# Shaping a minibinder against vaccinia complement control protein C3

A methionine sits in a loop of complement control protein C3 from vaccinia virus, close to a run of arginines and lysines. This surface was the site for a helical minibinder of 73 residues. All structures and changes in binding described here were computed, and none was measured at the bench.

Target sequence: CCTIPSRPINMKFKNSVETDANANYNIGDTIEYLCLPGYRKQKMGPIYAKCTGTGWTLFNQCIKRRCPSPRDIDNGQLDIGGVDFGSSITYSCNSGYHLIGESKSYCELGSTGSMVWNPEAPICESVKCQSPPSISNGRHNGYEDFYTDGSVVTYSCNSGYSLIGNSGVLCSGGEWSDPPTCQIVKCPHPTISNGYLSSGFKRSYSYNDNVDFKCKYGYKLSGSSSSTCSPGNTWKPELPKCVR

Starting binder: KIETEEEKAEREARILEAIMSKYKGQKERITEEQYAEAEKMVARLAGDDDDIKEAVWDKLSDFFDEINEAAEA

Predicted starting complex, target first:
Amino acid sequence: CCTIPSRPINMKFKNSVETDANANYNIGDTIEYLCLPGYRKQKMGPIYAKCTGTGWTLFNQCIKRRCPSPRDIDNGQLDIGGVDFGSSITYSCNSGYHLIGESKSYCELGSTGSMVWNPEAPICESVKCQSPPSISNGRHNGYEDFYTDGSVVTYSCNSGYSLIGNSGVLCSGGEWSDPPTCQIVKCPHPTISNGYLSSGFKRSYSYNDNVDFKCKYGYKLSGSSSSTCSPGNTWKPELPKCVR
Amino acid sequence: KIETEEEKAEREARILEAIMSKYKGQKERITEEQYAEAEKMVARLAGDDDDIKEAVWDKLSDFFDEINEAAEA
Repeated sequence: CCTIPSRPINMKFKNSVETDANANYNIGDTIEYLCLPGYRKQKMGPIYAKCTGTGWTLFNQCIKRRCPSPRDIDNGQLDIGGVDFGSSITYSCNSGYHLIGESKSYCELGSTGSMVWNPEAPICESVKCQSPPSISNGRHNGYEDFYTDGSVVTYSCNSGYSLIGNSGVLCSGGEWSDPPTCQIVKCPHPTISNGYLSSGFKRSYSYNDNVDFKCKYGYKLSGSSSSTCSPGNTWKPELPKCVR
Repeated sequence: KIETEEEKAEREARILEAIMSKYKGQKERITEEQYAEAEKMVARLAGDDDDIKEAVWDKLSDFFDEINEAAEA
């Protein structure tokens, strides 16, 4: 004979069981169980205990129900701690995006009896940049109040100044990359082999300064004899050559 | 190509019907052998899609419970 069997915490008896202190179950008698909410049967078929004369043998069991695979979010990542009843998942946004909603969701039993992730997945929204920084003696081609992540604006310098650095400046993470600087145009002292400056010597050369060259006796000038100090700190056209 | 929600629901319904058709009209309780056979069919037909596997399993389990309840009446 068996007394009333134990009841695991994740299940309940299907029918009322005799609570008589002297419960008299014969060998072969069975008692059925049902899973509590949030749990399901491990195998198809009933959950039951069968009296063996010295105790009960339990057939089948309840295990935690699973939620549907959580959805990915655009511009973010998902860390899955587990997908069973009571497990949590955590969303984060990629660099340049901020999270709208809740980062953490739990696998719960929903009001309709289905397993659901609650709260719903968040949204990752791009962080925008404001107007690009101004630079001395230069300008940029931006005219918007706000710029999306990945936008590029182009800088240029005013007349008489050379651009130092990158002319393209990137919006990333709500911040602009370093803008270039504009420095006054200065050209290197011009020299050519087997020739000389016919325009005269100057200690320094500025924007639009002009130089003229002539070749030494026995050499002929190839290229332009006249060059102008130009943006980029270069002589344009290229300095000539003197050849035999 | 990404499967739409409607396409996924249709595939789930086809898998469920394929399994249920083997047991429709049965008057007797589902046997242990039949439970084992059904579990194998769910695993084989749903493949690697855990969401479909869980959904089909749940509905099939309910269907078998209905057969057993009718057999007891």

In the starting model, that methionine, M44, lay against Y35 and E39 of the binder's helix 2 and W57, L60 and F64 of helix 3. Helix 3 also formed salt bridges from E54 to target R40 and from D65 to target K41, while its D51 hydrogen-bonded to target S69. Each mutant was made from the running best and compared with it.

## F64E

The F64E mutant was predicted to bind more avidly than the starting design. Phenylalanine had rested against target M44. Glutamate kept that contact and added a salt bridge to target K41 and a hydrogen bond to the backbone of target G45. Its methylene groups could plausibly cover the methionine while its carboxylate served the polar neighbors. Elsewhere, binder R29 gained a salt bridge to target E32. The swap was carried forward.

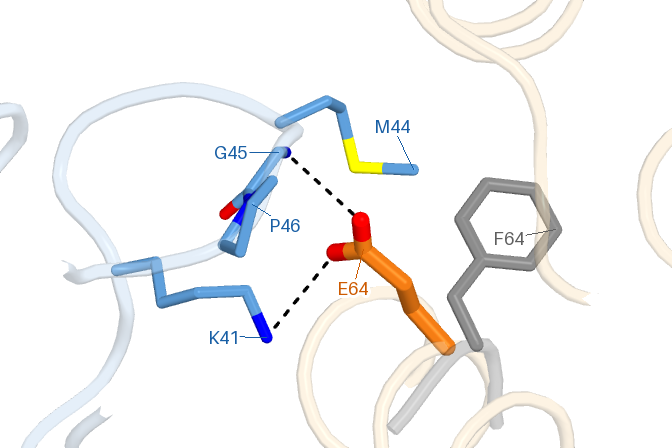
F64E beside target K41, M44, G45 and P46 (blue), with the old side chain gray, the new one orange and the old binder laid onto the new pose. Throughout, dashed lines are the polar contacts of just the one model drawn; a bond that most other predictions lack is treated as absent in the text.

## S61E

With S61E, the predicted hold on the target became far looser. This helix 3 serine had hydrogen-bonded to the backbone of target K41. The mutant could not be placed reliably, so its contacts were unknown, but a long side chain may fit poorly so near the target's main chain. Serine stayed.

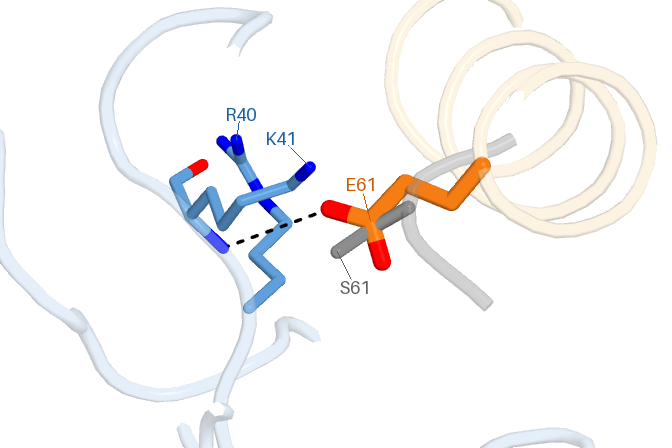
S61E with target R40 and K41.

## D50L/W57F

D50L/W57F slightly improved predicted binding. On helix 3, neither aspartate nor leucine at position 50 made a lasting target contact, and F57 lay against target R40 and M44 as tryptophan had. The larger ring therefore seemed dispensable, although the small gain could not be assigned to either swap. Both entered the running best.

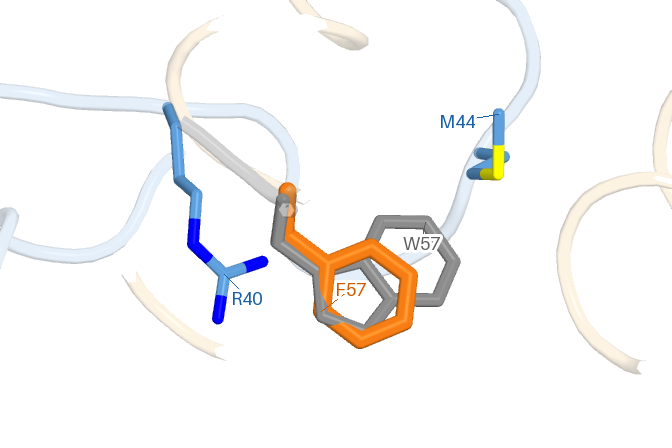
W57F with target R40 and M44.

## F57Q

The F57Q mutant was expected to bind more avidly than the running best. Glutamine gave up the ring's contact with target M44, but stayed against target R40 and hydrogen-bonded to it. Binder S61 also came to rest on that arginine. An amide oxygen can accept a hydrogen bond from a guanidinium group, which may have been worth more here than extra nonpolar contact. Q57 was kept.

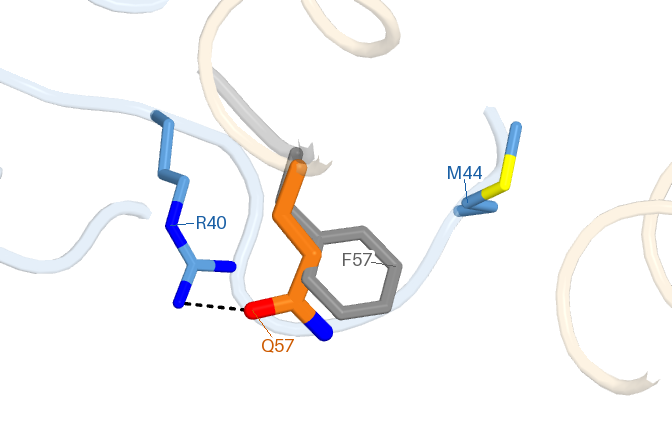
F57Q with target R40 and M44.

## E39Q/S61E

After E39Q/S61E, the computed hold was much looser, and no trustworthy pose emerged. Binder E39 had touched target M44 and hydrogen-bonded to its backbone, while binder S61 had bonded to both the backbone and side chain of target K41. S61E had already been very damaging alone, so the result said little about E39Q. Neither was retained.

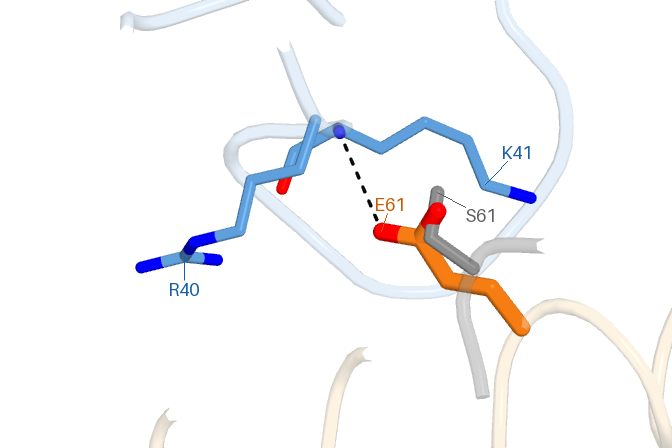
The S61E swap of this pair, with target R40 and K41.

## E64F

E64F greatly impaired modelled binding. Restoring phenylalanine replaced the glutamate's contact with target K41 and its hydrogen bond to the target G45 backbone with packing on target M44 alone. The binder shifted, and its R29 lost the bridge to target E32. The glutamate, which remained in the running best, apparently helped to set the whole pose.

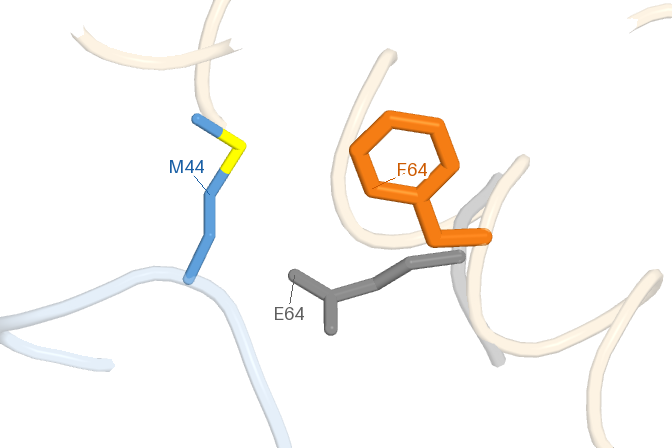
E64F with target M44, the old binder laid onto the new pose.

## R29P

The R29P mutant was predicted to bind less avidly than the running best. From a binder loop, R29 had paired with target E32 despite lying near the like charge of target K14. Proline made no steady contact there. The lost salt bridge was a likely cause, though proline also restricts the backbone. The swap was dropped.

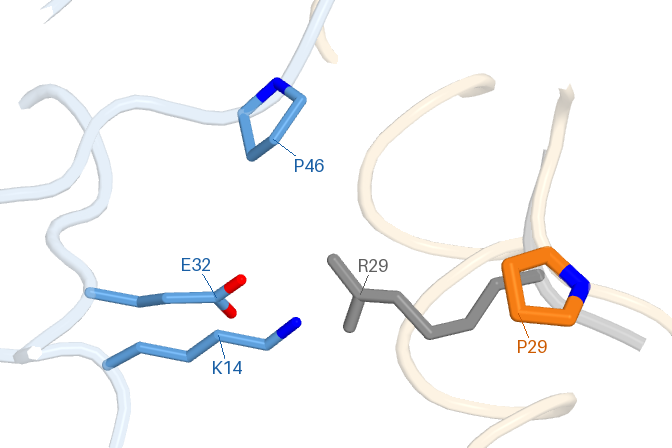
R29P with target K14, E32 and P46.

## R29K/E64F

With R29K/E64F, the modelled hold was far looser. Lysine preserved the charge of binder R29 but not its bridge to target E32, and F64 again met target M44 in place of K41 and G45. The pose moved, and binder D51 lost its hydrogen bonding to target S69. E64F alone could account for a loss this large, leaving lysine's share uncertain. Both were discarded.

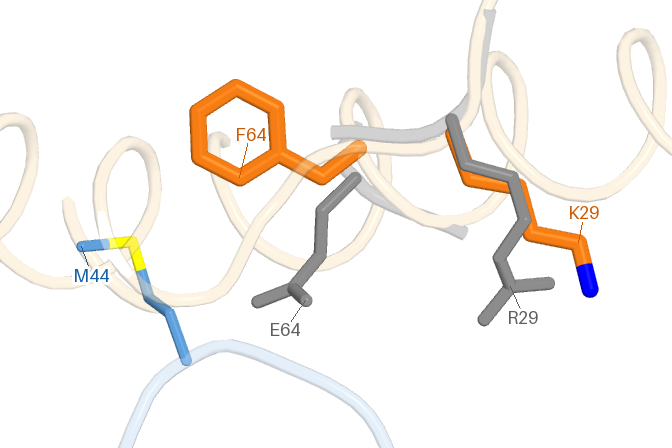
R29K/E64F with target M44, the old binder superimposed on the new pose.

## R29Y

R29Y impaired predicted binding. Tyrosine only grazed target K14 and could not replace the salt bridge to target E32, while binder S61 and E64 lost some contact with the target's R40 and K41. With two quite different neutral replacements faring worse, arginine's attraction to E32 seemed to outweigh its repulsion from K14. R29 stayed.

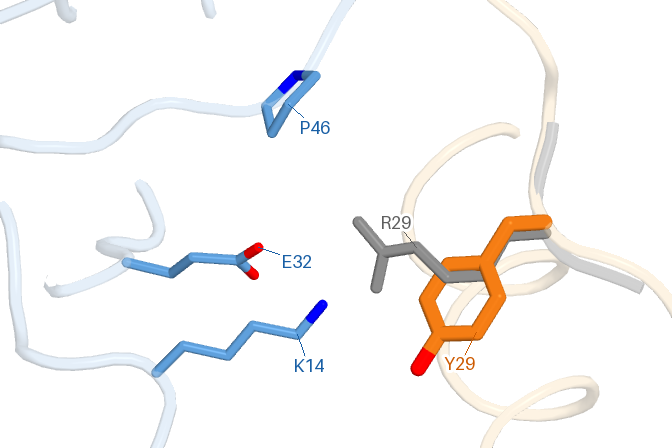
R29Y with target K14, E32 and P46.

## E39D/E64F

The E39D/E64F mutant was expected to bind far less avidly than the running best. The shorter D39 still touched target M44 but no longer bonded to its backbone, and F64 forfeited the bond to the backbone of target G45. The binder shifted again. Because E64F was so costly by itself, the price of shortening E39 remained unknown. The pair was set aside.

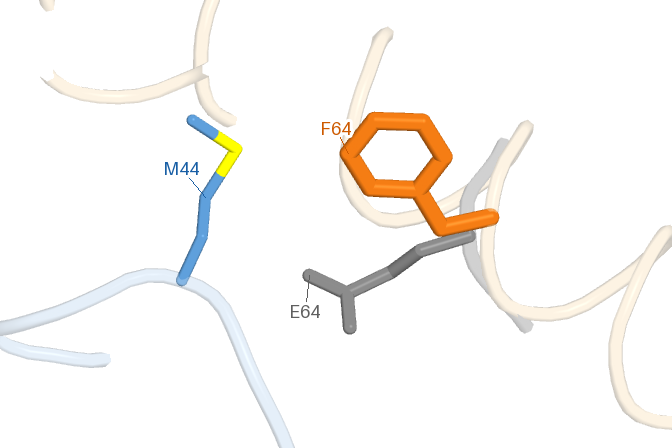
The E64F swap of this pair with target M44, the old binder laid onto the new pose.

## D58E

After D58E, the predicted hold was much looser. On helix 3, D58 had formed a salt bridge with target R40 and rested against target R65. The mutant had no dependable pose from which to read new contacts. Since the charge was unchanged, the extra methylene may have carried the carboxylate out of position. Aspartate was retained.

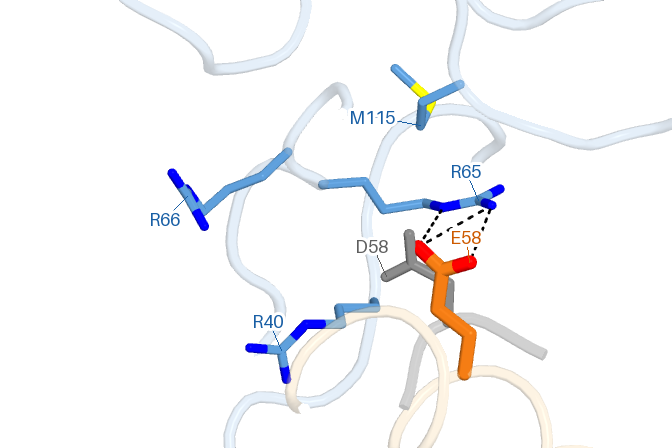
D58E with target R40, R65, R66 and M115.

## E54D

E54D slightly improved computed binding. The helix 3 glutamate had bridged to target R40 while lying against target R66. Aspartate stayed against R66 and moved its salt bridge there. Binder Q57 and D58 already engaged target R40, so the shorter acid may have spread the charge pairing more usefully. This mutant became the running best.

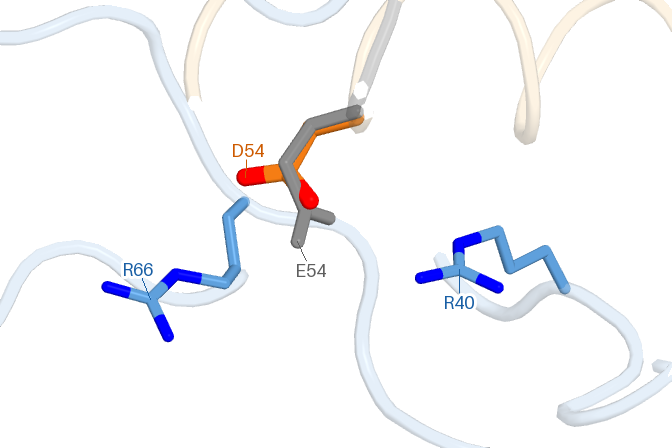
E54D with target R40 and R66.

## S61E/E64F

The S61E/E64F mutant was predicted to bind much less avidly than the running best. Binder E61 took over the salt bridge to target K41 and the backbone bond to target G45 that E64 had made, while F64 touched only target M44. The pose shifted, however, and the serine's bond to the K41 backbone disappeared, as did the bond from binder E39 to the M44 backbone. Reaching the same partners from one helical turn away evidently did not compensate. Neither swap was kept.

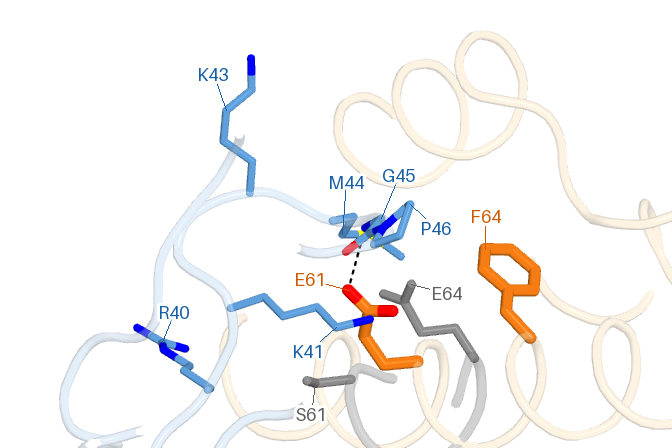
S61E/E64F with target R40, K41, K43, M44, G45 and P46.

## K59L

With K59L, the computed hold became far looser. This helix 3 lysine had hydrogen-bonded to target S114, whereas leucine, with no side-chain donor, found no lasting partner. Binder Y35 also lost touch with target P46, and binder E39 lost its bond to the target M44 backbone. The lysine may thus have steadied more of the interface than it touched, and it stayed.

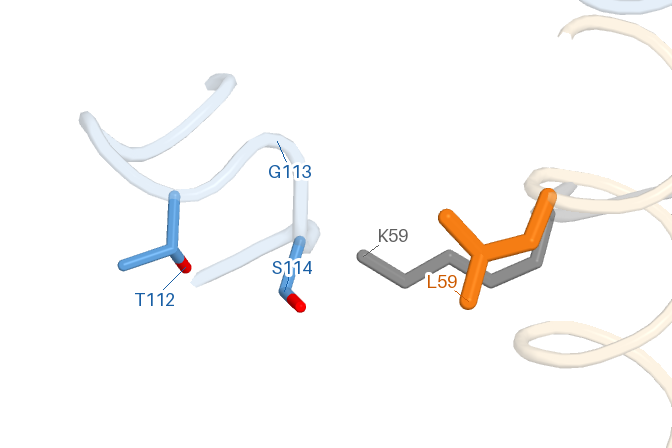
K59L with target T112, G113 and S114.

## E64F in the D54 background

E64F, now in a binder carrying D54, impaired predicted binding. Glutamate had lain against target K41, M44 and G45, with a salt bridge to K41 and a hydrogen bond to the G45 backbone. Phenylalanine merely brushed M44. The penalty was milder than before but again suggested that those polar bonds mattered. E64 remained.

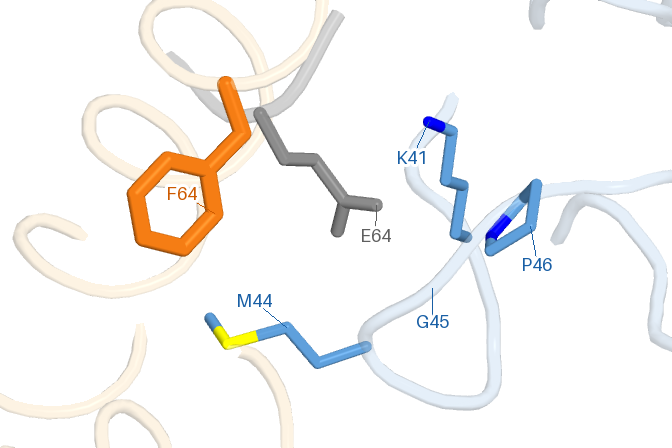
E64F with target K41, M44, G45 and P46.

## R29K/S61Q

The R29K/S61Q mutant was expected to bind far less avidly than the running best. Binder K29 stayed near the like charge of target K14 without a compensating bridge to target E32. Binder Q61 still bonded to the backbone of target K41 but lost serine's other hydrogen bonding to that residue, and binder E64 lost packing on target K41 and M44. Either swap could have contributed, and both were dropped.

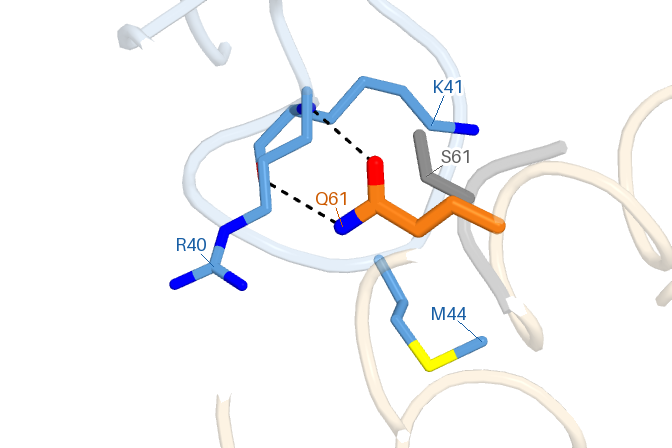
S61Q with target R40, K41 and M44.

## E5I/D58Y

After E5I/D58Y, the modelled hold was much looser. Position 5, on helix 1, only skimmed target R71 with either side chain. Binder Y58 lay against target R40 and R65 but lacked aspartate's salt bridge, and the pose moved. That made D58Y the likelier cause, although it was not tested alone. The running best was unchanged.

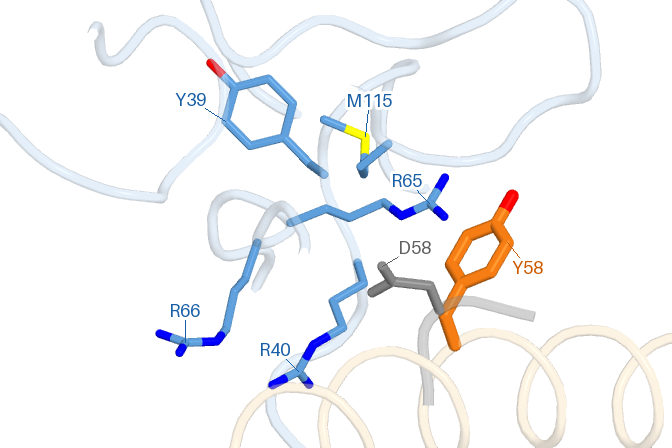
D58Y with target Y39, R40, R65, R66 and M115.

## E72W

E72W impaired computed binding. Near the end of helix 3, E72 had formed a salt bridge with target K14 while sitting close to the like charge of target E32. Tryptophan scarcely reached K14, and binder K59 lost its bond to target S114. As at binder R29, the charge pair seemed worth the nearby repulsion. Glutamate stayed.

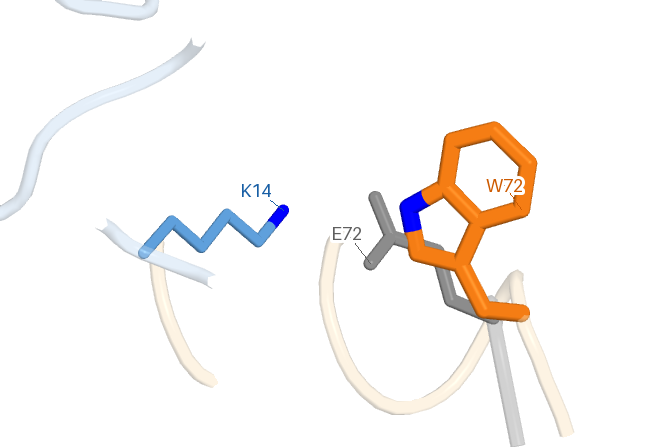
E72W with target K14.

## Q57Y/E64V

The Q57Y/E64V mutant was predicted to bind much less avidly than the running best. Binder Y57 lay against target R40 and M44, exchanging glutamine's bond to R40 for bonds to the backbone of target K41, Q42 and M44. Binder V64 kept contact with M44 but lost the polar links to target K41 and G45. Earlier results at position 64 pointed toward the valine, though the two effects could not be separated. Neither swap was adopted.

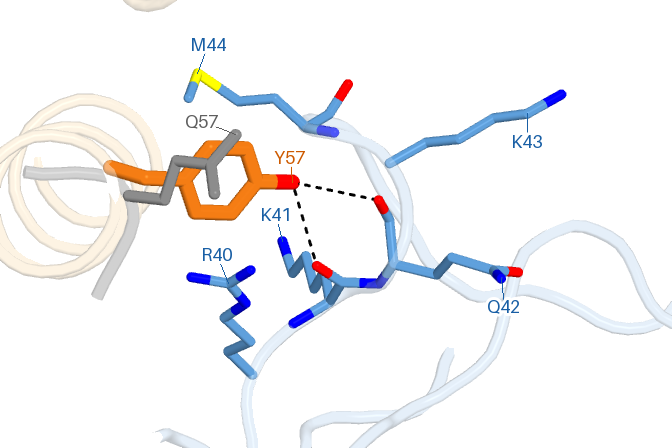
Q57Y with target R40, K41, Q42, K43 and M44.

## The final design

The best design overall was the one produced by E54D. It differed from the start by D50L/E54D/W57Q/F64E and was predicted to bind far better, with moderate confidence in the modelled interface.

Final binder: KIETEEEKAEREARILEAIMSKYKGQKERITEEQYAEAEKMVARLAGDDLDIKDAVQDKLSDFEDEINEAAEA

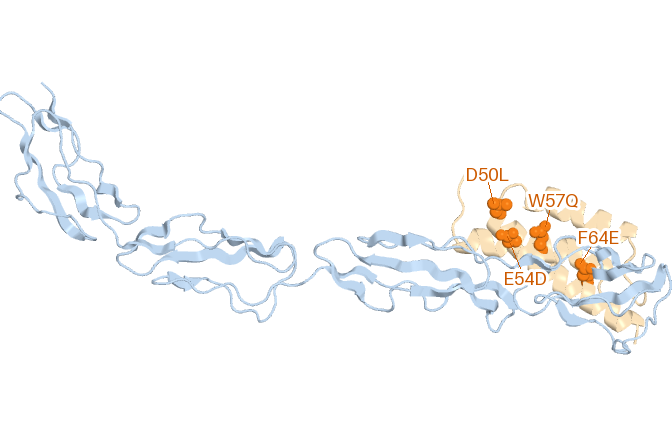
The whole final complex, with the target pale blue, the binder pale orange and the side chains that differ from the start as orange spheres.

## What this target wants from a binder

The predictions favored a binder that surrounded target M44 and met the neighboring basic residues with polar side chains of suitable length. Binder Y35, A38, E39 and L60 covered the methionine, and D51, D62 and D65 engaged target S69, R65 and K41 respectively, though none of these was varied alone.

The clearest preferences lay along the binder's helix 3. Position 64 favored glutamate, which reached target K41 and G45 while still touching M44. Position 57 favored glutamine over phenylalanine beside target R40, position 58 favored aspartate at target R40 and R65, and position 54 slightly favored aspartate facing target R66. A small serine at 61 suited the target K41 backbone, and lysine at 59 supplied a donor for target S114. Farther out, binder R29 and E72 complemented the target's E32 and K14.

The predictions disfavored trading these polar contacts for aromatic or aliphatic side chains, and disfavored lengthening binder residues 58 or 61. Even on this basic surface, negative charge appeared to help only where the side chain's position and reach matched its partner.